# A minibinder against an Actinomycetes ATPase

The binder, a helical protein of 86 residues, covers a surface of an Actinomycetes ATPase made of several loops and a stretch of helix. This surface mixes acidic side chains and a lysine with nonpolar residues, among them a tryptophan.

Target sequence: MTMQAADTTVRATVMVDAPQERAFAVFTDGIDGWWPREHTIGEAELKEMVLEPKAGGRAYGIGVDGSESDWGRVLAFDRPNRIVVSWDITLAWKHELDHAKASEFEVRFIAEGPDRTRVELEHRHLERHGDGWEEMRAAVGSPNGWQAGLELFAAAAAA

Starting binder: SKEEKAEEAYEKDSVEAYKKVFEEFAKDIKEKLEKKKKEDPEKYKEIKKKFLELQDDAKHAKKFKGDIKKHIYRSLVARSLNLLNQ

The predicted pose of the binder on its target:
């Protein structure tokens, strides 16, 4: 493993007090219930966050004005174990039309008991965003990035 | 130097510092484009396209607040410096 490979990936883990199936469902079907309203690439305030539950599905926000803002595509959907979603977001936080410049994140749901699930996130290929890509790594890897998001998710799943 | 100005902004780590440096580098890129138009028209087209993207991204950054706005401007400093070095 090289230093460059380690530098292009962000990892986060949370323990969830819920069965695997529920943790997966809250992450995917229930994404609107925990996704922060301020985290949207759309012009309007976020009304609803949607993650379509199938390979090839859309990941998008719906603004209060009815506009839709795609931010990714579901690349793999293996209920209740695993989902992979592309991160089609530019360094200016716009929708990225060139898929070759998209990073991706994988979320694995590992049962550790009937009411406990370990959830592991890996956001990889951050270098694909091109010149300045380190700033996307900084954003998603900051305390207010995936770690904060997973903590909100875990709280929602345990409720 | 330009690298020194970028380093000063990174040390301050604020939207205001990054914005100031980006604006200075944008003026330098305009001067570079004037020279490249005569010297190397293919390089001119390449640099101009990237510069227009940076300017559009800076306009778009106005809609954000907090850490996201900072990350956008920090990337603009890095990207404009790289463009100046091409």

All structures and outcomes here are computational, with a prediction rather than an assay behind each verdict.

At the start, the binder's third helix meets target A92, K94 and the backbone of I41 and G42. Its fourth helix crosses target A92 and W93 and runs beside the segment from D131 to N144. Each trial makes replacements in the parent sequence, meaning the best binder so far.

## Trial 1

This variant has D to S at position 57 and N to H at position 82. Predicted verdict: a greatly impaired binder. In the parent, D57 lies against target A92 and forms a salt bridge with K94, while N82 hydrogen-bonds to target D131. The variant cannot be placed reliably. Serine gives up the charge that pairs with the lysine, but either replacement could be responsible.

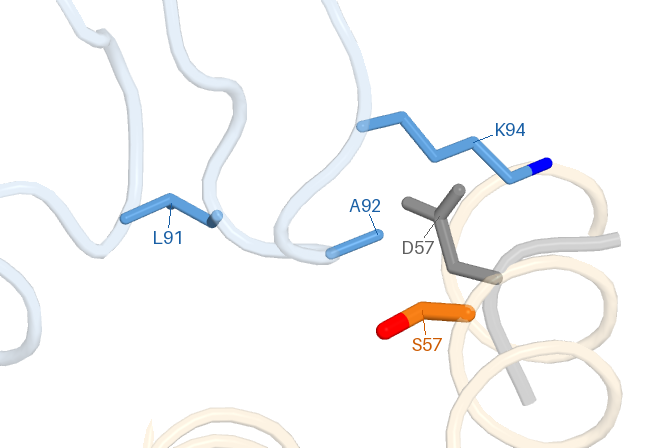
D to S at position 57 beside target L91, A92 and K94, with the old side chain gray, the new one orange and target residues blue. The close-ups each come from a single predicted structure, whose polar contacts are dashed; the text goes by what most predictions agree on, which may be fewer bonds.

## Trial 2

In terms of predicted binding, K to V at position 63 makes the binder inferior to the parent sequence. The lysine hydrogen-bonds to the backbone of target I41 and G42, whereas valine rests against target E43. A short nonpolar side chain cannot supply those bonds, which probably explains the decline.

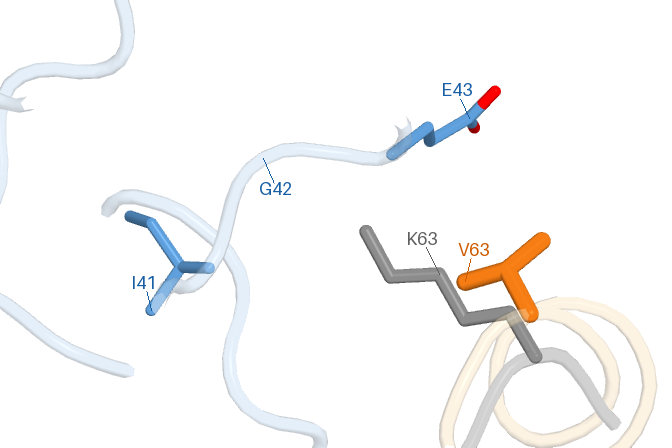
K to V at position 63, with target I41, G42 and E43.

## Trial 3

With K to I at position 63 and I to V at position 68, the modelled interaction loses strength against the parent sequence. I63 also trades the backbone bonds for contact with target E43, and the smaller V68 still touches target W93. Losing the lysine may be explanation enough, so the effect of V68 is uncertain.

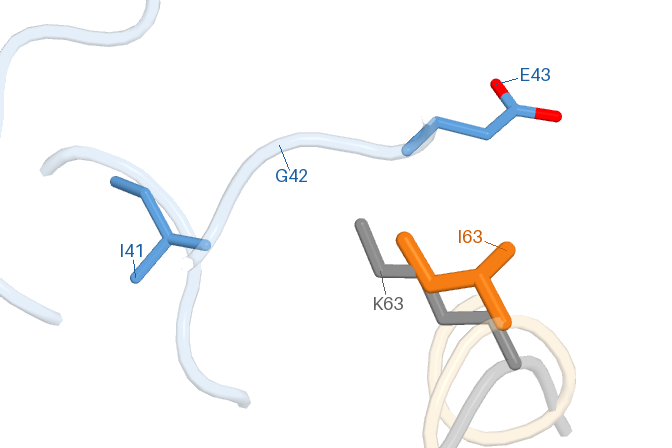
K to I at position 63, with target I41, G42 and E43.

## Trial 4

Our model estimates that D to E at position 57 with K to Y at position 63 sharply diminishes binding. No dependable bound arrangement emerges. Glutamate keeps the charge facing target K94 but adds length, and tyrosine puts a rigid ring where a flexible amine meets the target backbone. Either could spoil the fit.

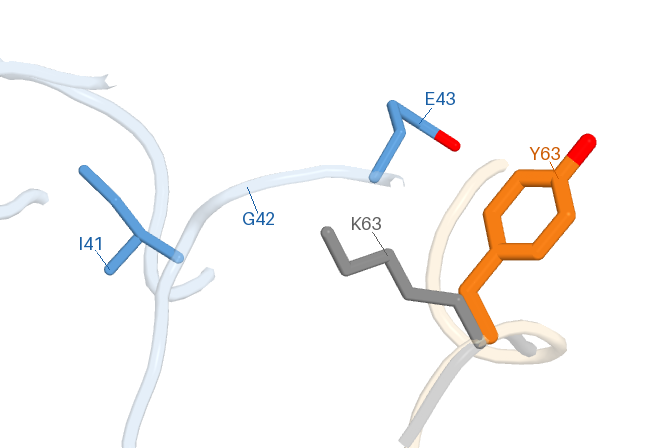
K to Y at position 63, laid onto the parent's pose near target I41, G42 and E43.

## Trial 5

With H to Q at position 60 and D to N at position 67 in place, the binder is predicted to fall far short of the parent sequence. Parent H60 leans on target K94, and D67 hydrogen-bonds to target N144. Both new amides can form hydrogen bonds, yet the variant's placement is uncertain, suggesting that the ring or the negative charge matters.

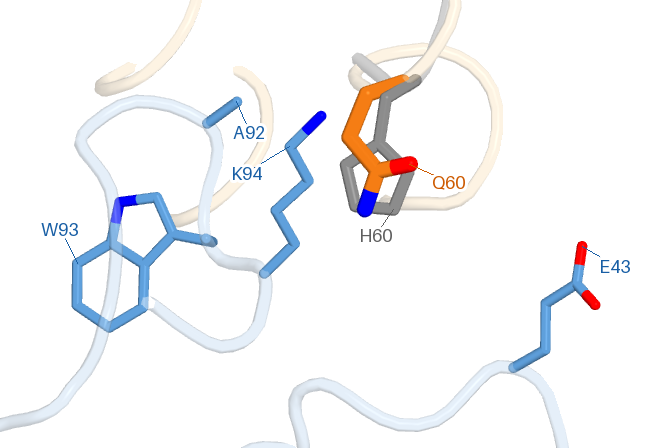
H to Q at position 60, with target E43, A92, W93 and K94.

## Trial 6

This variant has H to F at position 71 and I to L at position 72. Predicted verdict: a severely impaired binder, with no trustworthy pose. Parent H71 hydrogen-bonds to target E135 and covers A138 and A139, while I72 sits on target A92 and W93. Phenylalanine cannot make that bond and leucine branches differently, so both may contribute.

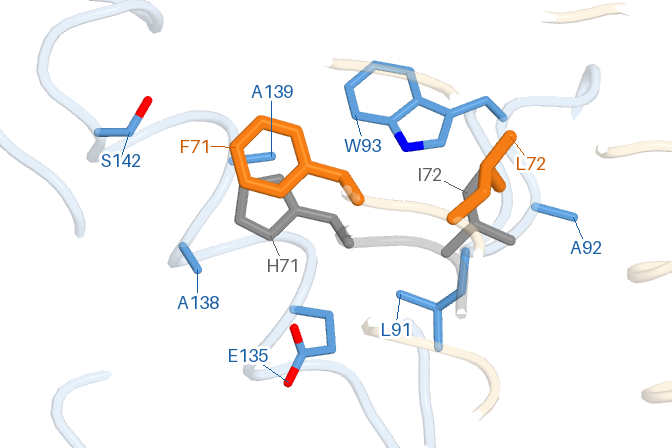
H to F at position 71 and I to L at position 72, with target A92, W93, E135, A138 and A139.

## Trial 7

D to E at position 56 with I to L at position 72 is expected to make binding inferior to that of the parent sequence. The salt bridge from D56 to target K94 dwindles to a glancing contact, and binder N82 loses its hold on target D131. L72 still meets target A92 and W93, so the longer acid is the likelier cause, though neither is tested alone.

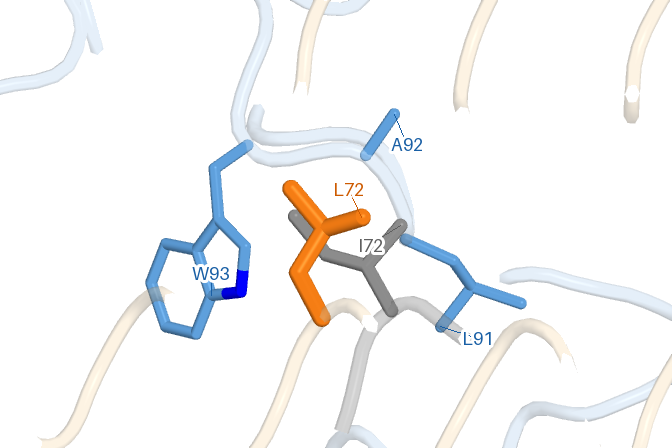
I to L at position 72, with target L91, A92 and W93.

## Trial 8

With H to V at position 60 and S to M at position 75, the computed interaction loses much of the parent's strength. H60 normally contacts target K94, and S75 lies against target E135. Valine may be too short or methionine too bulky, but there is no reliable complex to settle it.

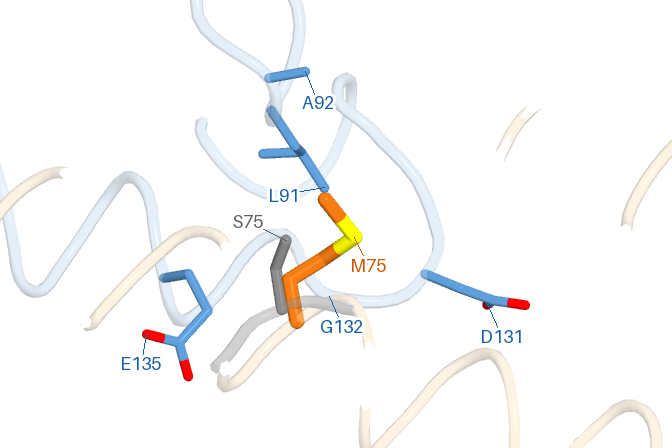
S to M at position 75, with target L91, A92, D131, G132 and E135.

## Trial 9

Our model estimates that R to Y at position 74 with N to H at position 82 greatly diminishes binding. The pose is again unresolved. Tyrosine cannot reproduce the salt bridge from R74 to target E135. However, H82, at the site facing target D131, also features in trial 1 and may share the blame.

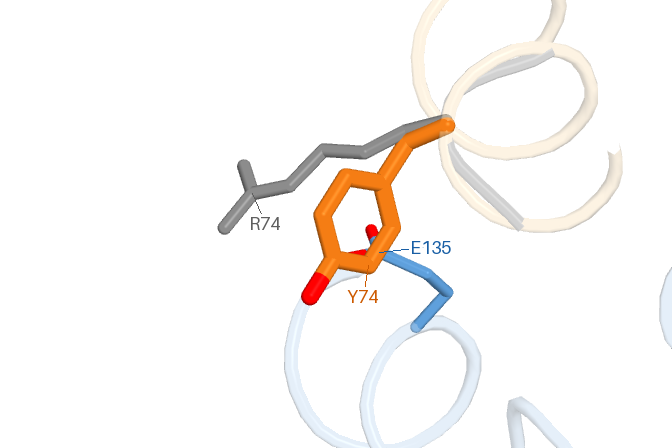
R to Y at position 74, laid onto the parent's pose beside target E135.

## Trial 10

With D to T at position 56 and D to S at position 67 in place, the binder is predicted to underperform the parent sequence. T56 only grazes target K94. S67 gives up the hydrogen bond to target N144 and merely brushes target H39, while binder N82 no longer packs against target D131. Small neutral side chains seem unable to stand in for one or both aspartates.

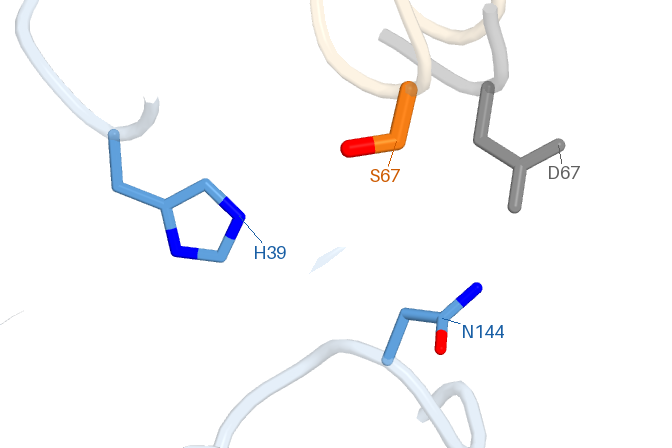
D to S at position 67, with target H39 and N144.

## Trial 11

This variant has N to L at position 82. Predicted verdict: a greatly improved binder. Leucine stays against target D131 without the hydrogen bond, and binder K50 gains a salt bridge to that aspartate. Removing the amide may free the carboxylate for a charged partner, and leucine also generally suits helices better than asparagine. The variant becomes the parent sequence.

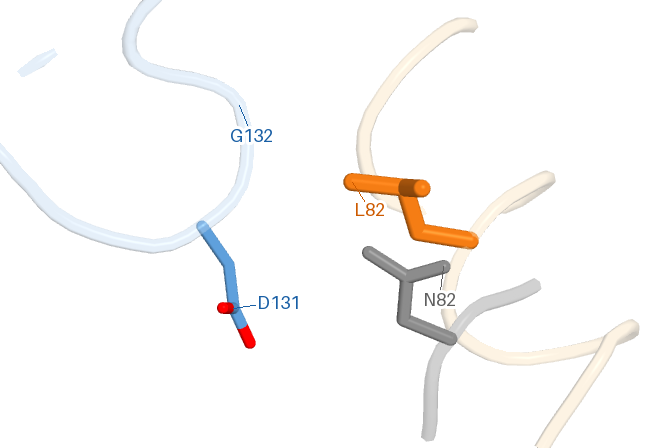
N to L at position 82, with target D131 and G132.

## Trial 12

With I to V at position 29 and F to M at position 64, the modelled interaction gains strength over the parent sequence. Position 29 has no lasting target contact in either form. In the binder's loop, F64 rests on target I41 in this parent, and M64 reaches E43 as well. Binder H71 also gains contact with target W93. Flexible methionine may follow the surface better, although V29 could help indirectly. Both replacements are carried forward.

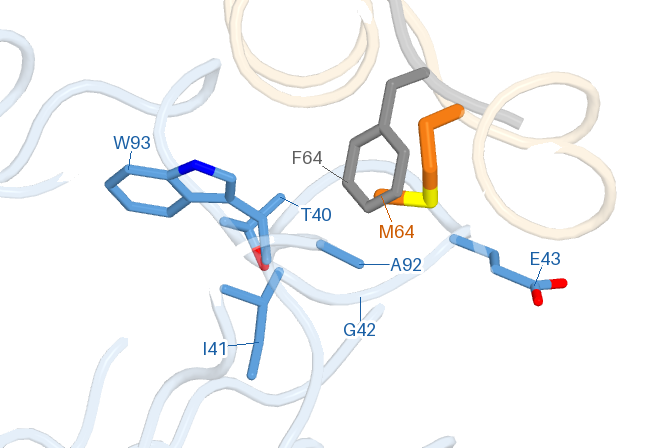
F to M at position 64, with target I41, G42, E43 and W93.

## Trial 13

Our model estimates that E to D at position 7 leaves binding about the same. Neither acid, on the binder's first helix, makes steady contact with the target, which probably explains the indifference. The parent sequence keeps E7.

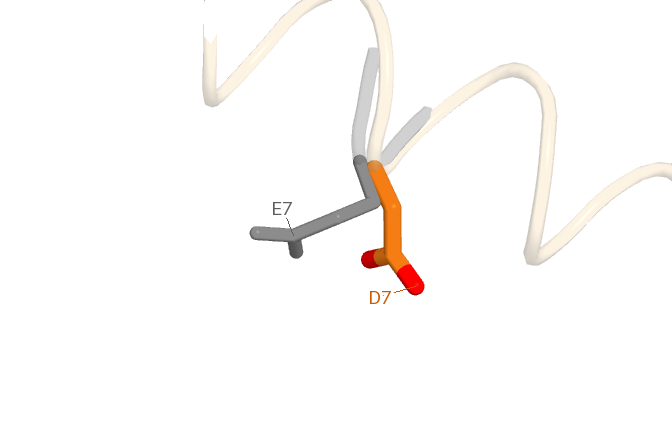
E to D at position 7, with no target residue near enough to draw.

## Trial 14

With H to Y at position 71 and S to F at position 75 in place, the binder is predicted to trail the parent sequence by far, and it finds no convincing pose. Parent H71 now touches target W93 and A139. S75 hydrogen-bonds to the backbone of target L91 and sits against E135, so phenylalanine there would remove a bond and may crowd the interface.

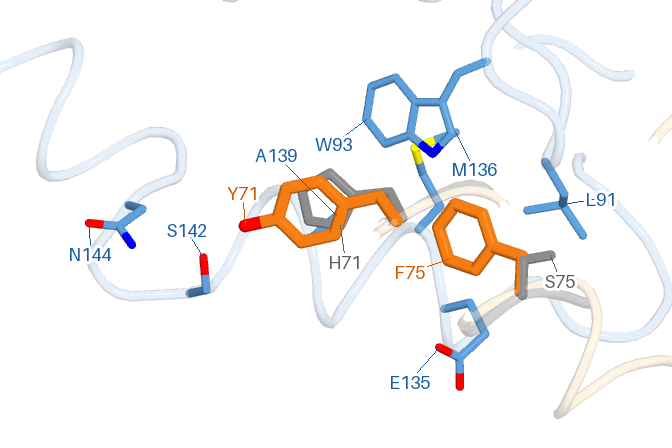
S to F at position 75 and H to Y at position 71, laid onto the parent's pose near target L91, W93, E135 and A139.

## Trial 15

In terms of predicted binding, H to Y at position 71 with A to H at position 78 makes the binder superior to the parent sequence. Y71 lies over target A138 and A139, whose small side chains leave room for a ring. A78 touches only target E135, whereas H78 hydrogen-bonds to it and extends to target G132 and E134. Both replacements are kept, and their shares of the gain are unknown. Since Y71 is tolerated here, F75 is the likelier problem in trial 14.

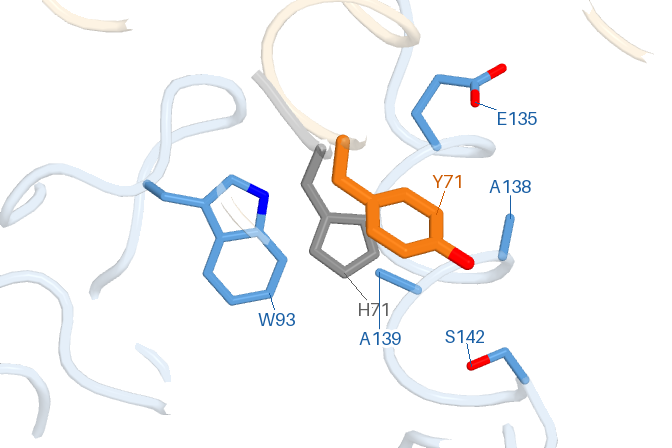
H to Y at position 71, with target W93, E135, A138 and A139.

## Trial 16

With R to D at position 79, the computed interaction loses a great deal of strength against the parent sequence. Arginine rests on target L91, while aspartate finds no stable partner. Binder K50 loses its salt bridge to target D131, and S75 and H78 lose their packing against target E135 and G132, respectively. New hydrogen bonds from binder H60 to target E43 and the W93 backbone do not compensate. The nearby target acids plausibly repel the aspartate. R79 stays.

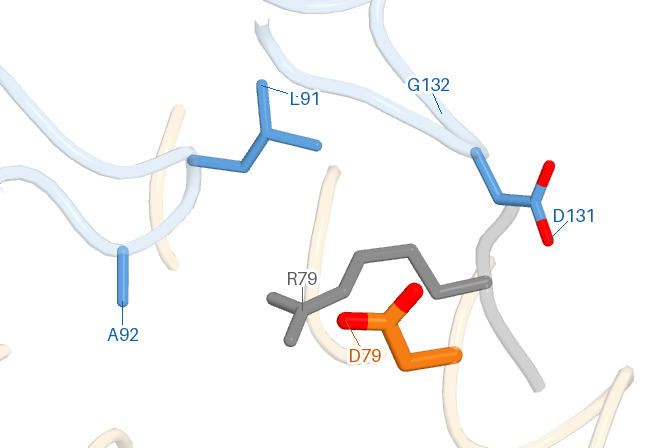
R to D at position 79, with target L91, A92, D131 and G132.

## The best design

The best design comes from trial 15 and carries V29, M64, Y71, H78 and L82. It is predicted to bind far better than the starting binder.

Final sequence: SKEEKAEEAYEKDSVEAYKKVFEEFAKDVKEKLEKKKKEDPEKYKEIKKKFLELQDDAKHAKKMKGDIKKYIYRSLVHRSLLLLNQ

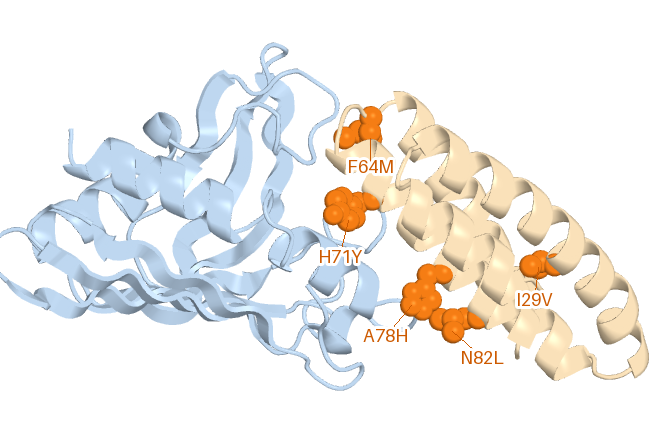
The whole final complex, with the target pale blue, the binder pale orange and side chains that differ from the start as orange spheres.

## What this target wants

The predictions favor complementary charges. Binder D56 and D57 pair with target K94, while binder K50, K63 and R74 pair with target D131, E43 and E135, respectively, in the final complex. Binder H60 against target K94 and binder D67 bonded to target N144 also appear worth keeping.

For packing, they favor isoleucines at binder positions 68 and 72 over target W93, a long arginine at 79 against target L91, and a small serine at 75. Leucine at 82 is the clearest single gain. A flexible methionine at 64 and polar rings at 71 and 78 are supported only as parts of paired replacements.

The predictions argue against an acid at 79 and a branched nonpolar residue at 63. Less certainly, they disfavor bulk at 75, histidine at 82, and lengthening or neutralizing the interface aspartates.